The target is the Gyd domain protein from Halobacteriales: MQTWVALVEVVDGEFQDLQELASLWGDINIELEEVDAELQETYALLGRYDFLVVFEAPDRESVFEVSLAAERHGLDMDSMEGVPIEDFGGLVGE

The starting binder is a nanobody, numbered sequentially along its chain: DVQLQASGGGSVQAGGSLRLSCVASQNLLLMWSMGWYRQVPGSQRERVALISNRRTSYAGSVEGRFTISRDNAKNSIYLQMNNLKPEDSAVYYCRAHDSSPYWGQGTQVTVSS

Computed backbone of the complex, before any changes:
Amino acid sequence: MQTWVALVEVVDGEFQDLQELASLWGDINIELEEVDAELQETYALLGRYDFLVVFEAPDRESVFEVSLAAERHGLDMDSMEGVPIEDFGGLVGE
Amino acid sequence: DVQLQASGGGSVQAGGSLRLSCVASQNLLLMWSMGWYRQVPGSQRERVALISNRRTSYAGSVEGRFTISRDNAKNSIYLQMNNLKPEDSAVYYCRAHDSSPYWGQGTQVTVSS
Repeated sequence: MQTWVALVEVVDGEFQDLQELASLWGDINIELEEVDAELQETYALLGRYDFLVVFEAPDRESVFEVSLAAERHGLDMDSMEGVPIEDFGGLVGE
Repeated sequence: DVQLQASGGGSVQAGGSLRLSCVASQNLLLMWSMGWYRQVPGSQRERVALISNRRTSYAGSVEGRFTISRDNAKNSIYLQMNNLKPEDSAVYYCRAHDSSPYWGQGTQVTVSS
């Protein structure tokens, strides 16, 4: 399982209350689970982006499926693989 | 935090039925999704059934035999398990998800031949 962080923008649709938001993210949560991805944290944001999402996925193909799931719900995900800071040395080729 | 209390596990013969219940401490209409997972010792926890405001989803191994439902007035979800098989024996966990996931305690289901 790899950790991914996504900045999310609503590109189609509107949400007027917490129940509509719960319905949106509930559908997305189920769709992610169906491709072995797991939502970990979700935050609403102020500014250019609408949400920050942390999710786990087993491979890059699953991340592609996550992005397609979001697109079906009118969301655009800009996803970045996250590496724990304690592991950062391995990435930079110490 | 969401607190979850699962119940309804037990022993049953193959072909039998059980109904699991899970009570949440929070309004289910604001919960993103809830569901049931199961685990056999030495294996990964597997998804059994999920429910949100608009959808349900089932693992293929239980489709047609298990039904997930919810009762918003009681802040509860249920898993009706029919035509149980020995391979359904596991510890069953209730899970809720809003911006974060929450797990309940497991309840043992044992199906004998």

Every structure and binding outcome here is a prediction from a modelled interface, not a measurement.

Q: Should I expect W32A+S52D+N53P to leave binding to the target intact, or change it?

A: Expect a change, much for the worse. In the starting binder, W32 in CDR1 rests against target A22, W25, L39 and T42. In CDR2, S52 touches target G26 and hydrogen-bonds to D27, while binder N53 bonds to target S23. The variant cannot be placed reliably. Losing a large ring and putting an acid near target D27 could both hurt, but this round cannot separate the mutations.

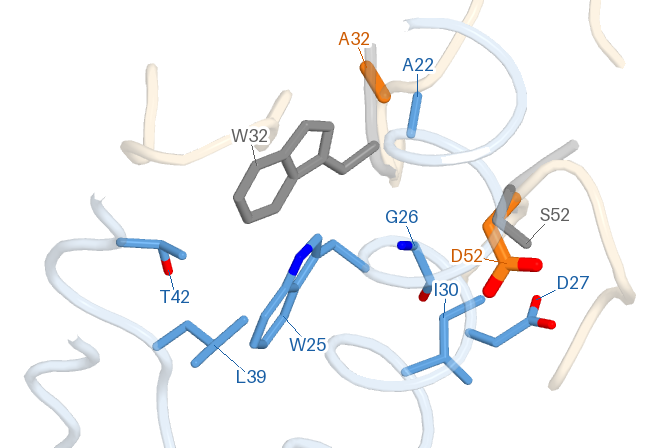
W32A+S52D overlaid on the earlier pose near target W25, G26 and D27, with old side chains gray, new ones orange and target residues blue. Only one of the repeated predictions is pictured each time, with dashes for its possible hydrogen bonds; some don't hold up in repeat predictions, and the text doesn't count them.

Q: Is predicted binding better after H97Q, or not?

A: Better, yes, and the mutation is kept. In CDR3, histidine touches target N29 and L39, hydrogen-bonding to N29 and the L39 backbone. Glutamine stays against L39 but bonds to the target's Q40 backbone, while binder R95 picks up the L39 backbone. A flexible amide may fit this strand more comfortably than a ring.

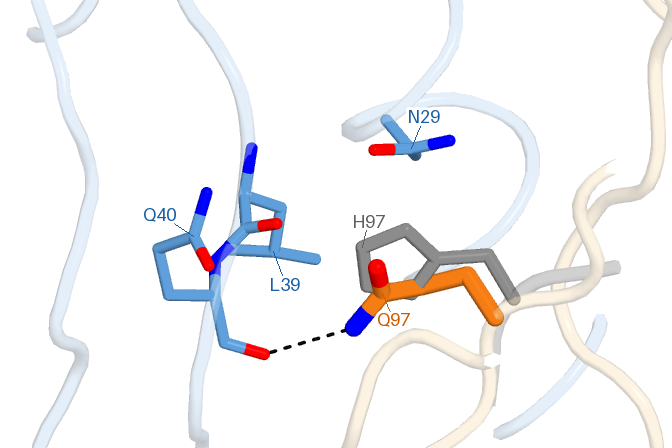
H97Q beside target N29, L39 and Q40.

Q: Is my colleague right that the R54K variant binds more poorly than the best design so far?

A: Yes, the prediction is worse. Binder R54 in CDR2 leans on target S23 and forms a salt bridge with D27, whereas lysine finds no lasting contact. Positive charge alone seems insufficient without arginine's broad hydrogen-bonding tip.

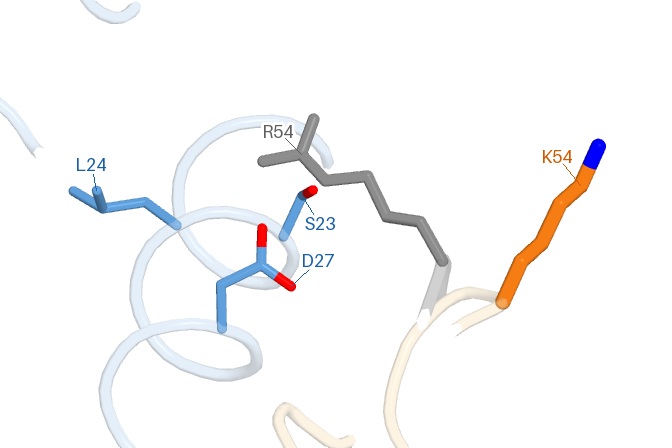
R54K beside target S23, L24 and D27.

Q: Is this a worse binder after W32F?

A: No, it is predicted to bind better, so F32 is carried forward. Phenylalanine covers the same target residues as tryptophan, A22, W25, L39 and T42. Binder Q97 now touches target N29, and binder S99 adds a hydrogen bond to the target's T42 backbone. The smaller ring may let its neighbours settle closer.

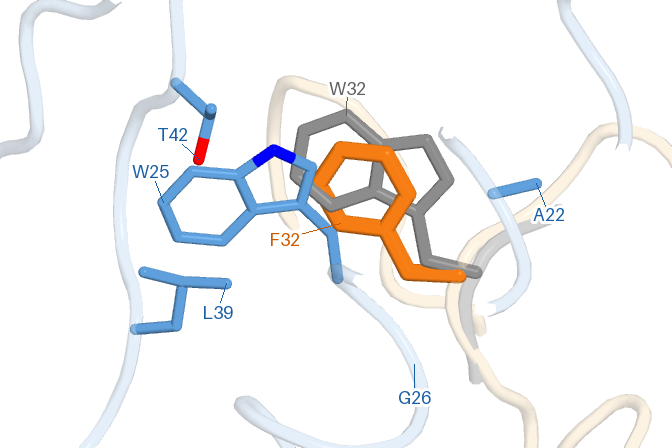
W32F among target A22, W25, L39 and T42.

Q: Does the F32N+S52V+Q97E variant bind more tightly than the best design so far?

A: No, computed binding is far weaker. The mutations replace the ring on the target's W25 patch, the serine against target G26, and the amide bonded to the target's Q40 backbone. No dependable pose emerges. A polar residue on a greasy patch and an added acid facing an acidic surface are both plausible causes.

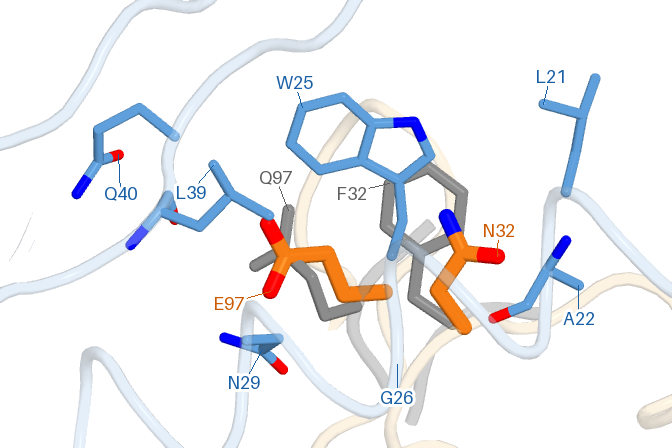
F32N+Q97E overlaid on the earlier pose near target W25, N29, L39 and Q40.

Q: Could you tell me whether F32A+S52V+S99T is likely to hurt the interaction?

A: Yes, it is expected to hurt badly. Beforehand, binder F32 covers the hydrophobic patch, S52 meets target G26, and S99 in CDR3 pairs backbones with target T42. The variant's placement is too uncertain to assign contacts. Alanine may leave a gap and the branched side chains may crowd the interface.

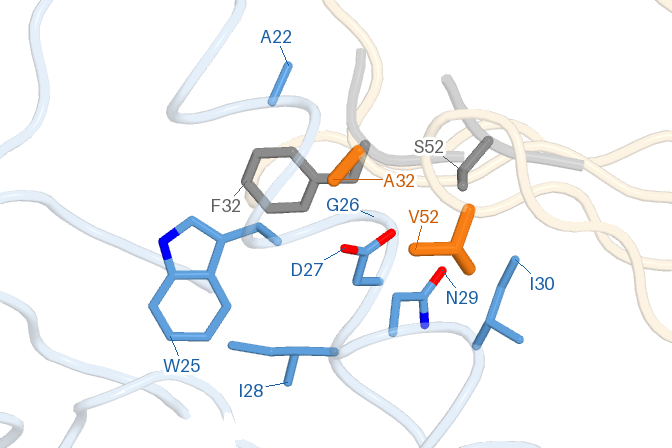
F32A+S52V overlaid on the earlier pose near target A22, W25 and G26.

Q: Should I expect F32T to leave binding intact, or change it?

A: Expect it to become far worse. Of the target's A22, W25, L39 and T42, threonine reaches only W25, and binder Q97 loses its bond to the target's Q40 backbone. This round isolates position 32, suggesting that a small polar side chain cannot cover the patch as a ring does.

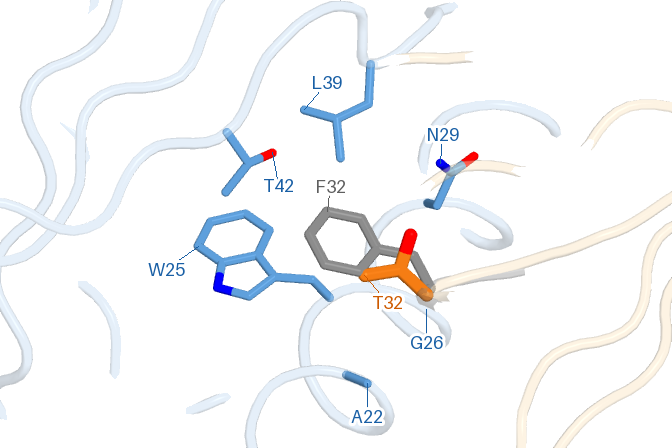
F32T among target A22, W25, L39 and T42.

Q: Is binding better after R54F, or not?

A: Not better; it is predicted to be worse. Phenylalanine still lies against target S23 but gives up the bond to its backbone and the salt bridge with D27. Binder S52 regains a bond to target D27, apparently too little compensation.

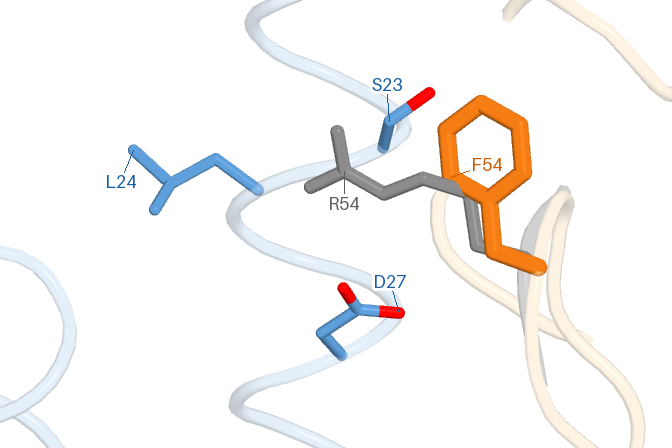
R54F beside target S23, L24 and D27.

Q: My colleague thinks M34Q+D98L+P101I binds more poorly than the best design so far. Is that true?

A: No, modelled binding is stronger, and all three mutations are kept. In CDR3, P101 touches target Q40, while isoleucine also reaches E38. Binder L98 grazes target T42 where aspartate has no lasting contact, and binder position 34 in CDR1 engages the target neither before nor after. Binder Q97 shifts its bond from the target's Q40 backbone to that of L39. Wider packing and one less negative charge near an acidic target may help, but no single mutation can take the credit.

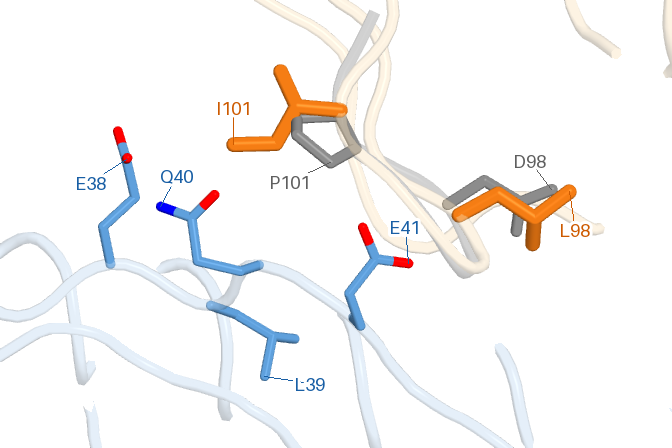
D98L+P101I beside target E38, L39, Q40 and E41.

Q: Is this a worse binder after R54H?

A: No, predicted binding is about the same, and R54 stays. Histidine loses the contacts with target S23 but touches D27, replacing the salt bridge with a hydrogen bond. Given the lysine and phenylalanine results, a polar link to D27 appears to be what matters.

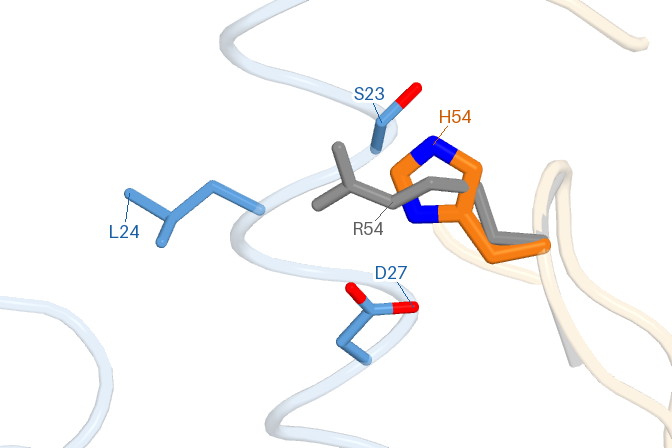
R54H beside target S23, L24 and D27.

Q: Does the F32M+S52R+S99G variant bind the target more tightly?

A: No, it is predicted to bind far more weakly. The mutations alter the binder residues facing target W25, G26 and T42, and no trustworthy arrangement is found. Methionine lacks a flat ring, arginine may be too bulky against G26, and glycine may loosen the backbone pairing, though their separate effects are unknown.

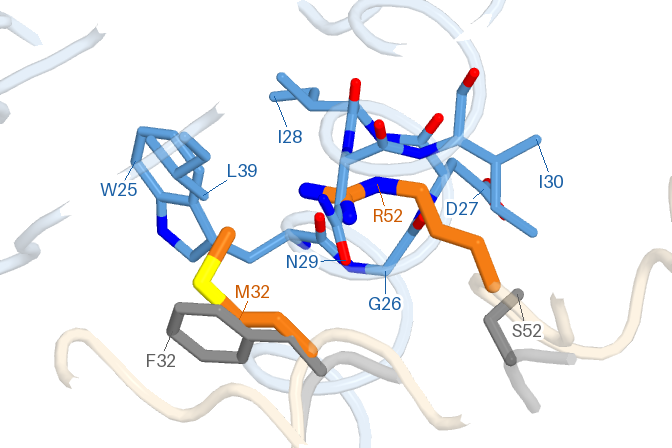
F32M+S52R overlaid on the earlier pose near target W25, G26, D27 and L39.

Q: Is R54S+R55Y+Q97Y likely to hurt the interaction?

A: Yes, the predicted loss is large. In CDR2, the salt bridges from R54 to target D27 and from R55 to target E31 and E34 give way to hydrogen bonds with D27 and E31. Binder Y97 extends to target Q40 and T42 but drops the L39 backbone bond, and binder F32 loses touch with L39. Lost charge, crowding by tyrosine, or both could be responsible.

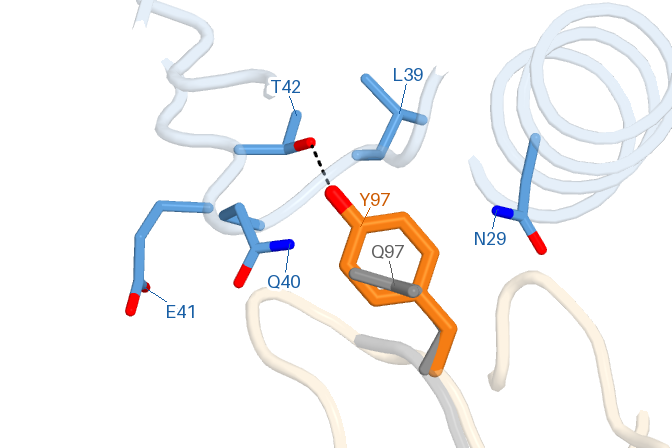
Q97Y beside target N29, L39, Q40 and T42.

Q: Should I expect Q97H to leave binding intact, or change it?

A: Expect a change for the worse. The restored histidine keeps glutamine's packing and backbone bond with target L39, and hydrogen-bonds to N29 instead of resting against it. These contacts do not explain the loss, but the preference for glutamine matches the earlier round.

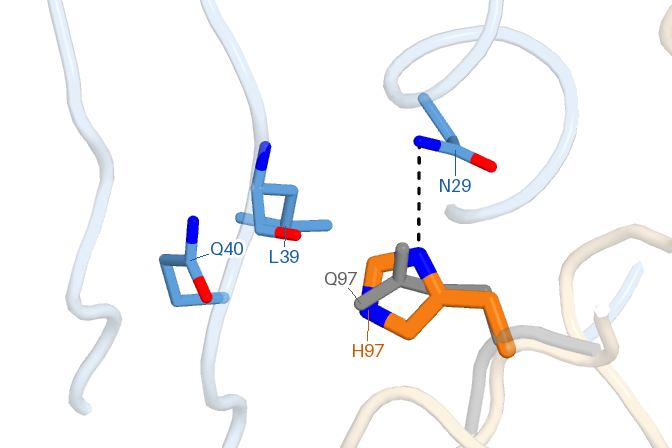
Q97H beside target N29, L39 and Q40.

Q: Is binding better after S99D, or not?

A: Not better; the prediction is essentially unchanged, so serine stays. Both residues form the same backbone-to-backbone hydrogen bond with target T42, which probably explains the tolerance.

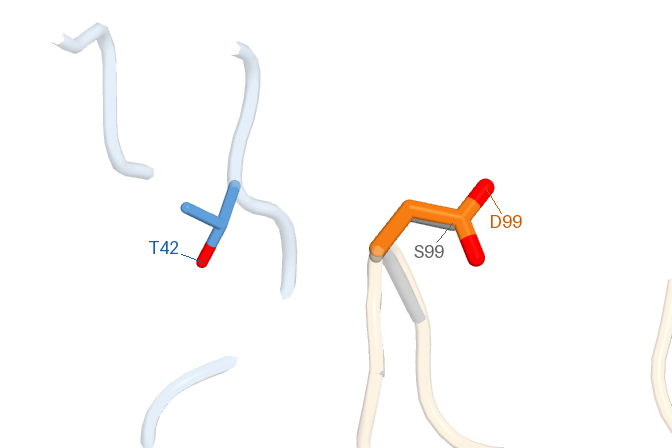
S99D beside target T42.

Q: Is it true, as my colleague suspects, that L29E weakens binding?

A: No, computed binding is comparable, and leucine is retained. Either side chain at this CDR1 position rests on target Q19, so the contact does not seem to require a hydrophobic residue.

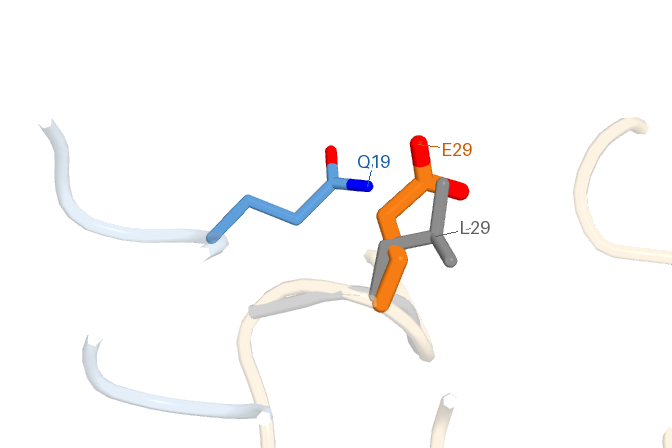
L29E beside target Q19.

Q: Is the binder worse after R55G than the best design so far?

A: No, it is predicted to bind about the same, and R55 remains. Glycine gives up the salt bridges with target E31 and E34 and only brushes I30, where arginine packs. Those bridges may contribute little, as is common when water competes for charged groups.

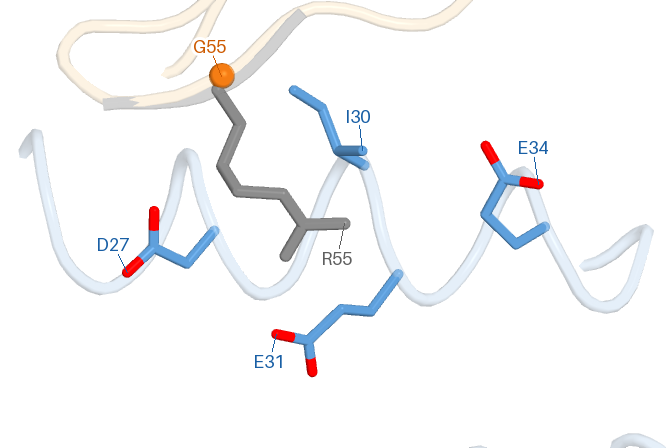
R55G beside target D27, I30, E31 and E34.

Q: Which design comes out best?

A: The one carrying W32F+M34Q+H97Q+D98L+P101I, which has a confidently modelled interface and is predicted to bind far better than the start: DVQLQASGGGSVQAGGSLRLSCVASQNLLLMFSQGWYRQVPGSQRERVALISNRRTSYAGSVEGRFTISRDNAKNSIYLQMNNLKPEDSAVYYCRAQLSSIYWGQGTQVTVSS

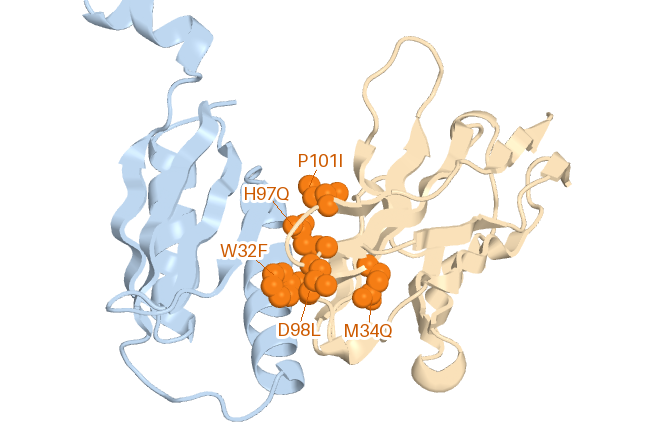
The whole final complex, with the target pale blue, the binder pale orange and side chains that differ from the start as orange spheres.

Q: What does this target want from a binder?

A: The predictions favor an aromatic ring at binder position 32, phenylalanine over tryptophan, covering target A22, W25, L39 and T42. They prefer glutamine to histidine at binder 97, beside target L39, and arginine or histidine at binder 54 for a polar link to target D27. Binder Q34, L98 and I101 are favored as a group, while positions 29, 55 and 99 each tolerate the single mutation tried.

The predictions argue against threonine at 32, lysine or phenylalanine at 54, and the combination R54S+R55Y+Q97Y. Keeping a small serine at binder 52, against target G26, is the cautious choice, although every mutation there comes with loss of the ring at 32, so its own importance is unresolved.